Designing a minibinder against a DUF86 domain-containing protein

The target is a DUF86 domain-containing protein from Chloroflexota, and the sequence used here may be one domain of it. Its binding site is mostly helical, with aromatic and small nonpolar side chains lying among arginines, glutamates and other polar residues.

Target sequence: MSEQQHALEEMREAVESVLRYTSRGCSSATCDRVRVAWLGNQLRTIGRRAAELSPALRDDFPELPWDRLIELTDESSGTPAGMTADEMQRFVERELPRLRKALKQSRAEG

Starting binder, 79 residues: MREYLERILKKLKRFFIEDDSPEAKVLKEVVEEFLKRIDKAEKDDEVSDEYVEEIFELAIWLYMFAADVELRAEREEEN

Structure prediction before any mutation:
Amino acid sequence: MSEQQHALEEMREAVESVLRYTSRGCSSATCDRVRVAWLGNQLRTIGRRAAELSPALRDDFPELPWDRLIELTDESSGTPAGMTADEMQRFVERELPRLRKALKQSRAEG
Amino acid sequence: MREYLERILKKLKRFFIEDDSPEAKVLKEVVEEFLKRIDKAEKDDEVSDEYVEEIFELAIWLYMFAADVELRAEREEEN
Repeated sequence: MSEQQHALEEMREAVESVLRYTSRGCSSATCDRVRVAWLGNQLRTIGRRAAELSPALRDDFPELPWDRLIELTDESSGTPAGMTADEMQRFVERELPRLRKALKQSRAEG
Repeated sequence: MREYLERILKKLKRFFIEDDSPEAKVLKEVVEEFLKRIDKAEKDDEVSDEYVEEIFELAIWLYMFAADVELRAEREEEN
């Protein structure tokens, strides 16, 4: 298995995990702190794996916002790309379904 | 229950020594709060159903987070 196939699989797993649990409620502020930190870590992972992909492989998914995904690795402000919790949630809702769909189709490429 | 959770938390603490991310710092703080909640639930027979539900929610998120940072589930770590 290639290093790039491993990175793609890690991205798929992170995207799927986020989408599966993004609608899960938290009944306490402490739970919500863990959820937000978990989300930030998942977005950072997606960005790191995206940065590991070759330009040639990224060209197979031209519709994806690669520059914005790679920005997720920048946590100099304390969160991926300096996003607030609400901004991360909107990013997930807007971008990750498209990412999941694109990454899922590449798995089926024979 | 307590021994099970202690093994997960010990693994997380070791990992957090190696990871300086902002997310790891938040998780360390929550782990300490989680341990206090477990201790209270074991000692206080009058904890509410809501308090117990919060413990389960925290346990689920901590487990998922451990898996995400490449930590093993407790049964895999024991191998």

The binder lays its second and third helices against the site, around target Val34, Ala37, Trp38 and Asn41. Each round makes one or more swaps in the parent, the best binder so far. All structures and outcomes here are computed predictions, and none has been tested in the laboratory.

1. Swapping valine in for methionine 64, in the third helix, is favored by the calculation. Both side chains rest against target Tyr21 and Trp38, but binder Trp61 now also reaches target Tyr21, and binder Arg75 meets target Glu10. The shorter valine may let its neighbors settle closer. This design becomes the parent.

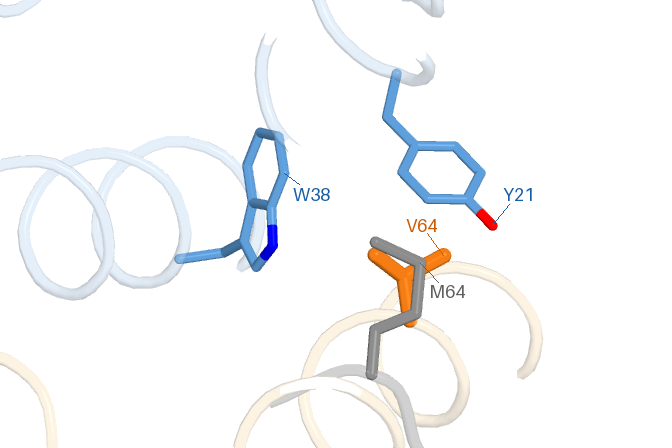
Methionine 64 to valine beside target Tyr21 and Trp38, with the old side chain gray, the new one orange and target residues blue. The close-ups each come from a single predicted structure, whose polar contacts are dashed; a bond that most other predictions lack is treated as absent in the text.

2. Glutamate 53 to glutamine leaves the prediction about the same. Neither side chain at this third-helix position holds a contact with the target, so removing the charge costs no interface pairing. The parent stays.

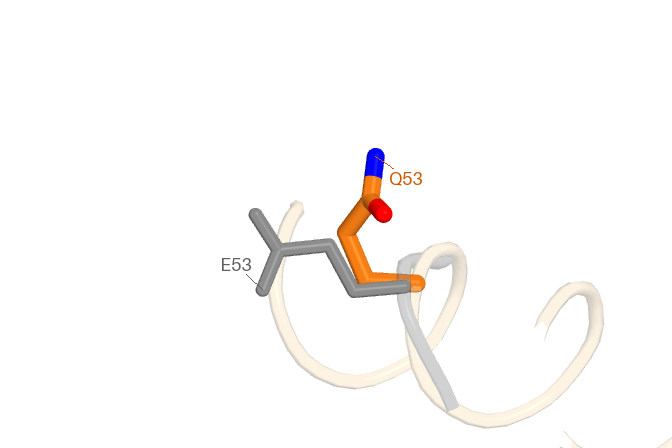
Glutamate 53 to glutamine, with no target residue near enough to draw.

3. With isoleucine 60 to asparagine, the design is about as likely to bind, by the model. The third-helix isoleucine lies against target Arg24, which asparagine only grazes, so that contact appears to count for little. The swap is not kept.

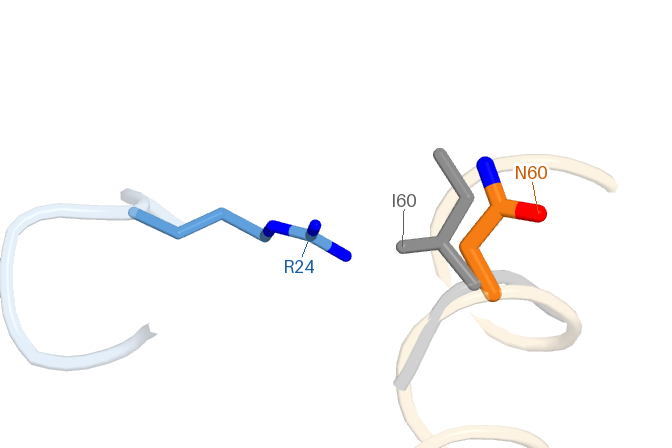
Isoleucine 60 to asparagine beside target Arg24.

4. Aspartate 68 to threonine and arginine 72 to glutamine, both in the third helix, are together predicted to stabilize the complex. The aspartate hydrogen-bonds to target Ser17, Trp38 and Gln42; threonine keeps the Trp38 bond and packs against Trp38 and Gln42. The arginine touches target Glu10 and hydrogen-bonds to Gln42 and Thr45, whereas glutamine bonds to Asn41 and Thr45. Neutral polar groups may suit this largely uncharged patch, though neither swap can be credited alone. Both carry forward.

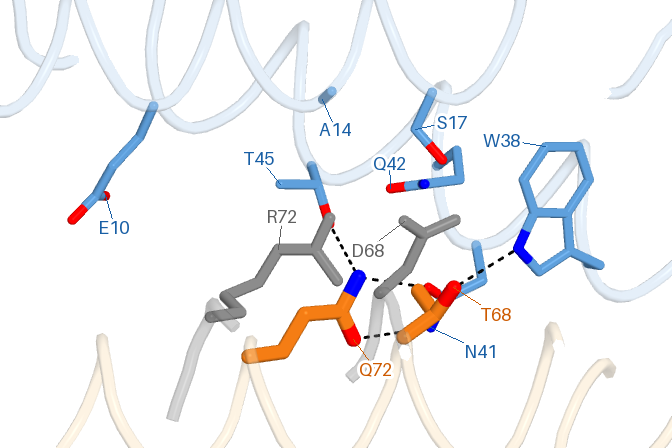
Aspartate 68 to threonine and arginine 72 to glutamine, with target residues including Trp38, Asn41, Gln42 and Thr45.

5. Glutamate 23 to serine with valine 26 to alanine is strongly disfavored by the calculation. In the second helix, the glutamate lies along target Ala37, Gly40 and Asn41 and forms a salt bridge with Arg44; serine reaches only Asn41. Alanine gives up most of the valine's packing against target Arg33 and Ala37. Shortening both side chains probably removes more than new contacts elsewhere replace. The parent stands.

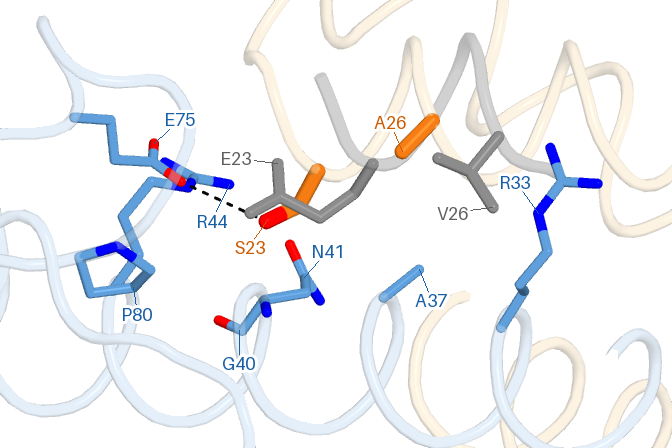
Glutamate 23 to serine and valine 26 to alanine, with target residues including Arg33, Ala37, Asn41 and Arg44.

6. Phenylalanine 16 to isoleucine and glutamate 50 to aspartate make the design more likely to bind, by the model. These positions, in the first and third helices respectively, have no lasting target contact before or after, so the contacts do not explain the gain. Both swaps enter the parent.

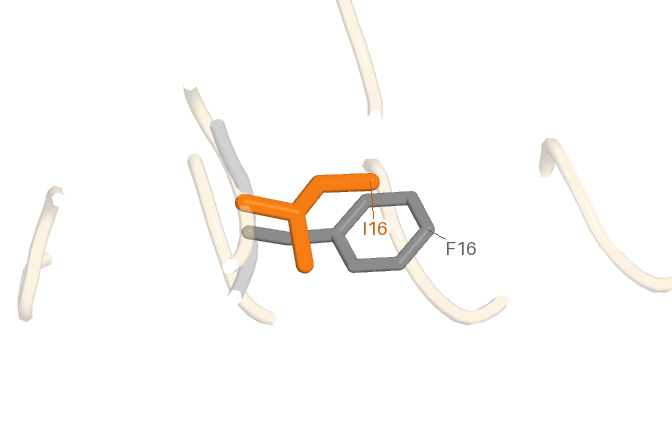
Phenylalanine 16 to isoleucine, with no target residue close enough to show.

7. The calculation is essentially indifferent to leucine 9 to valine. This first-helix position stays nonpolar and does not engage the target in either form. The parent keeps its leucine.

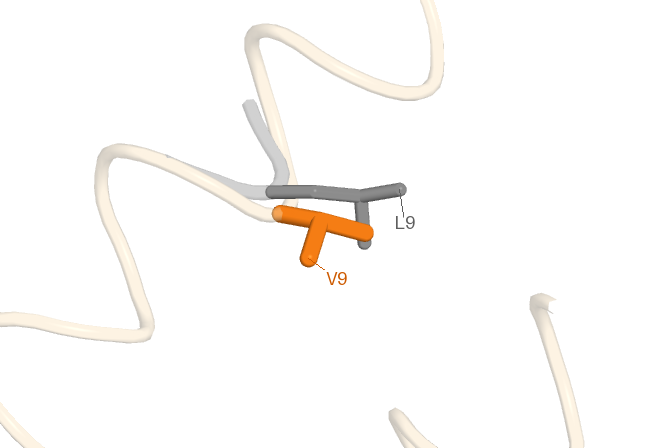
Leucine 9 to valine, with no target residue within drawing range.

8. Phenylalanine 65 to glutamate is predicted to destabilize the complex severely. The ring, on the third helix, sits against target Ala37, Trp38 and Asn41; with glutamate, the model cannot place the binder reliably. A likely reason is that a carboxylate must shed water to enter this spot and cannot replace the aromatic packing. The swap is dropped.

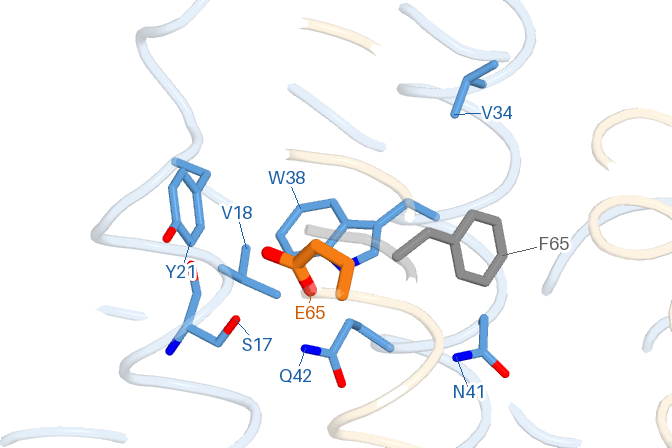
Phenylalanine 65 to glutamate, laid onto the parent's pose, with target residues including Val34, Trp38 and Asn41.

9. Isoleucine 60 to phenylalanine, paired with phenylalanine 65 to glutamate, is heavily disfavored by the calculation. Again no dependable binding arrangement emerges. The glutamate alone suffices for that, and a ring at the position facing target Arg24 does not rescue it. Neither swap is kept.

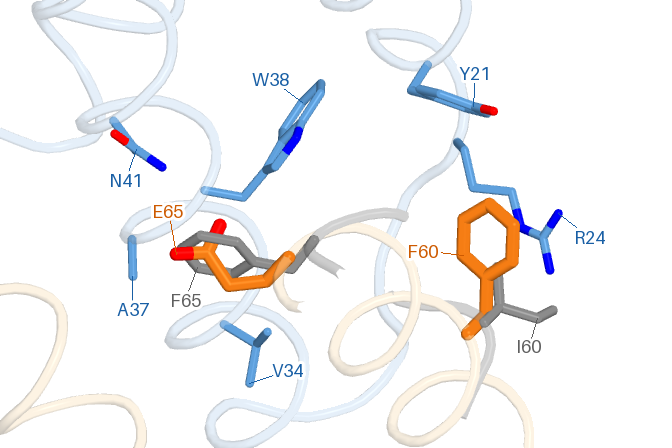
Isoleucine 60 to phenylalanine and phenylalanine 65 to glutamate, with target residues including Arg24, Ala37, Trp38 and Asn41.

10. Leucine 62 to arginine leaves the design far less likely to bind, by the model. The third-helix leucine makes a nonpolar contact with target Val34, while the arginine variant has no well-defined placement. A long, charged side chain may disturb that contact or the binder's own fold. The leucine stays.

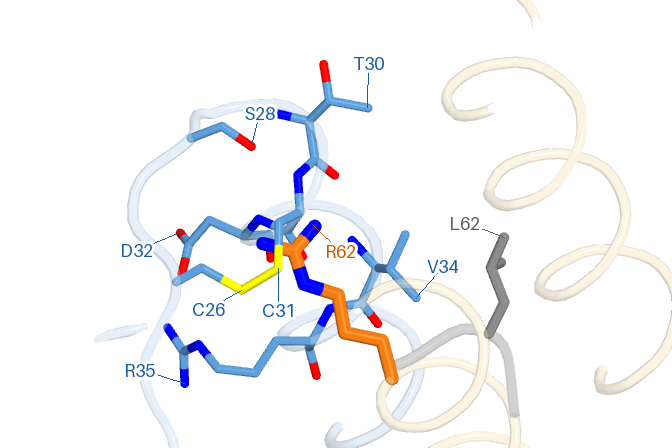
Leucine 62 to arginine, laid onto the parent's pose, with target residues including Thr30, Cys31 and Val34.

11. The calculation disfavors glutamate 29 to glutamine combined with valine 64 to tyrosine. On the second helix, glutamine reduces a salt bridge with target Arg33 to a hydrogen bond. Tyrosine keeps target Tyr21 but leaves Trp38, instead touching and hydrogen-bonding to Arg24. Binder Glu33 picks up a salt bridge with target Arg33, apparently without making up the difference. Either swap could be responsible, and both are discarded.

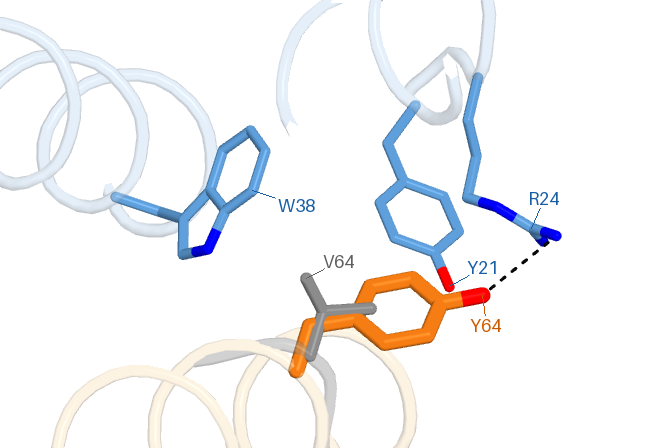
Valine 64 to tyrosine beside target Tyr21, Arg24 and Trp38.

12. Leucine 62 to alanine with glutamate 76 to aspartate is predicted to destabilize the complex greatly. Alanine scarcely reaches target Val34. Near the end of the third helix, aspartate trades a salt bridge with target Arg48 for one with Arg49 and sits near the like charge of target Glu10. Binder loop residues Asp19 and Ser21 also lose target Arg44. A packing gap, repulsion or both may be at work. The parent is unchanged.

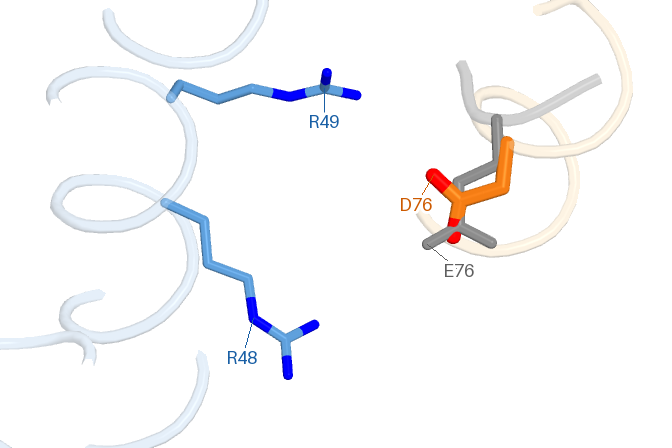
Glutamate 76 to aspartate beside target Arg48 and Arg49.

13. By the model, glutamate 23 to leucine plus valine 26 to isoleucine makes binding much less likely. Leucine still touches target Ala37 and Asn41 but cannot pair with Arg44, while isoleucine keeps target Arg33 and loses Ala37. Binder Ser21 also loses its hydrogen bond to target Arg44. A looser hold on that arginine is a plausible cause, though this round cannot separate the swaps. Neither carries forward.

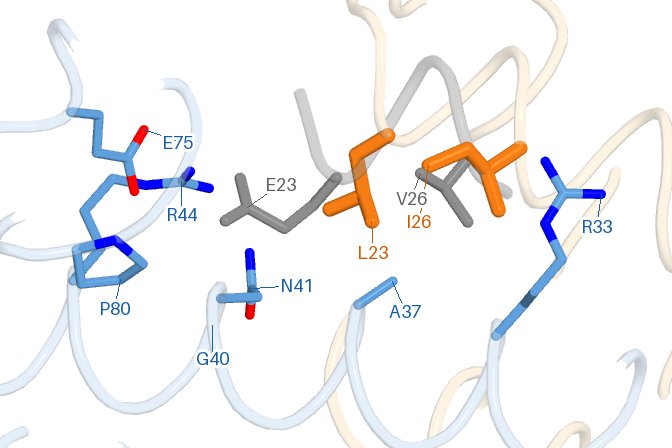
Glutamate 23 to leucine and valine 26 to isoleucine, with target residues including Arg33, Ala37, Asn41 and Arg44.

14. Arginine 75 to asparagine is neither favored nor disfavored by the calculation. Late in the third helix, both side chains touch target Glu10, and a salt bridge with target Glu13 becomes a hydrogen bond. A neutral polar contact seems sufficient here. The parent retains arginine.

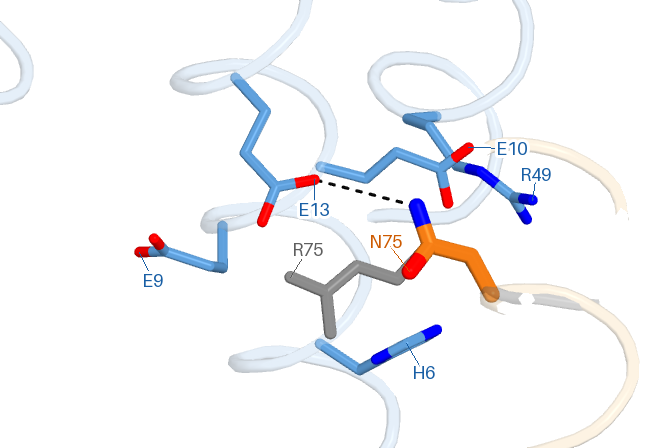
Arginine 75 to asparagine, with target residues including Glu10 and Glu13.

15. Predicted stability is about the same after valine 64 to arginine. The new side chain keeps target Tyr21, loses Trp38 and brings a positive charge near target Arg24. These contacts look less suitable, so they do not readily explain the tolerance. Valine stays.

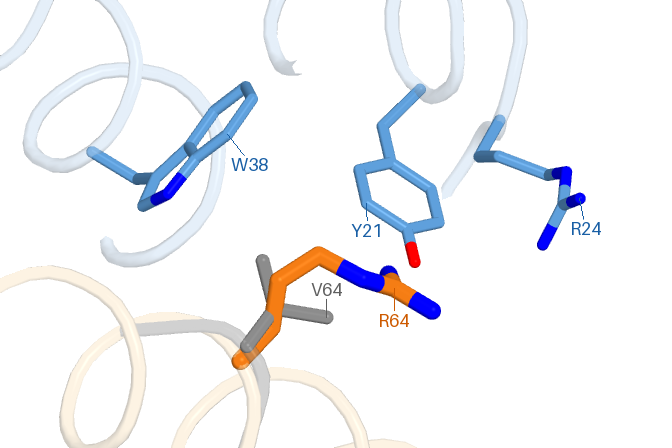
Valine 64 to arginine beside target Tyr21, Arg24 and Trp38.

16. Glutamate 23 to leucine, on its own, is strongly disfavored by the calculation. Leucine touches target Gly40 and Asn41 but loses Ala37 and the salt bridge with Arg44, and binder Pro22, Val26 and Thr68 each lose some packing. Every replacement tried here lacks that bridge, suggesting that it outweighs the glutamate's closeness to the like charge of target Glu75. The parent stands.

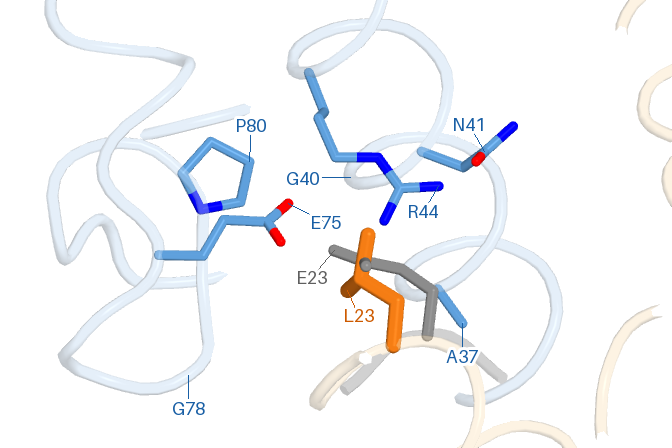
Glutamate 23 to leucine, with target residues including Gly40, Asn41, Arg44 and Glu75.

The best design overall comes from round 6 and is far more likely to bind than the starting one, by the model, with a confidently predicted interface. It carries phenylalanine 16 to isoleucine, glutamate 50 to aspartate, methionine 64 to valine, aspartate 68 to threonine and arginine 72 to glutamine.

Final binder: MREYLERILKKLKRFIIEDDSPEAKVLKEVVEEFLKRIDKAEKDDEVSDDYVEEIFELAIWLYVFAATVELQAEREEEN

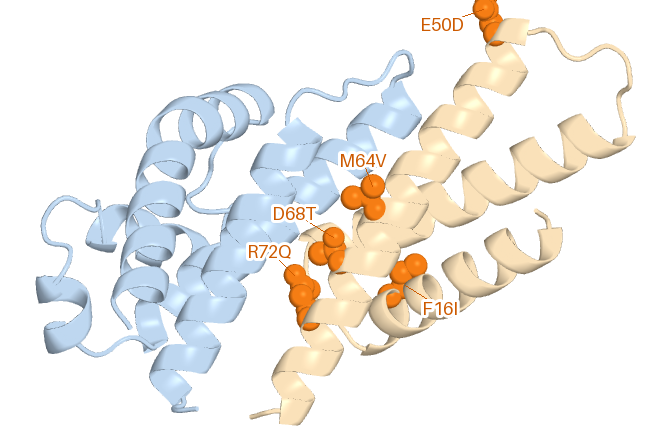
The final complex, with the target pale blue, the binder pale orange and side chains that differ from the start as orange spheres.

Against this target, the predictions favor a nonpolar center on the binder's third helix: Leu58, Trp61, Leu62 and Phe65 cover target Cys31, Val34, Ala37 and Trp38. Of these, the tryptophan has the broadest contact, though it and Leu58 are never varied. At binder position 64, valine is preferred to methionine, and arginine is tolerated. Farther along, neutral polar Thr68 and Gln72 are favored as a pair, hydrogen-bonding to target Trp38, Asn41 and Thr45.

Around that center, the favored design sets acidic side chains against target arginines. The evidence is clearest for binder Glu23 with target Arg44; binder Glu29 with target Arg33 and binder Glu76 with target Arg48 are tested only in double swaps. Binder positions 9, 53, 60 and 75 tolerate the single swaps tried. The predictions argue most strongly against putting a charged residue in place of binder Leu62 or Phe65, and against giving up binder Glu23.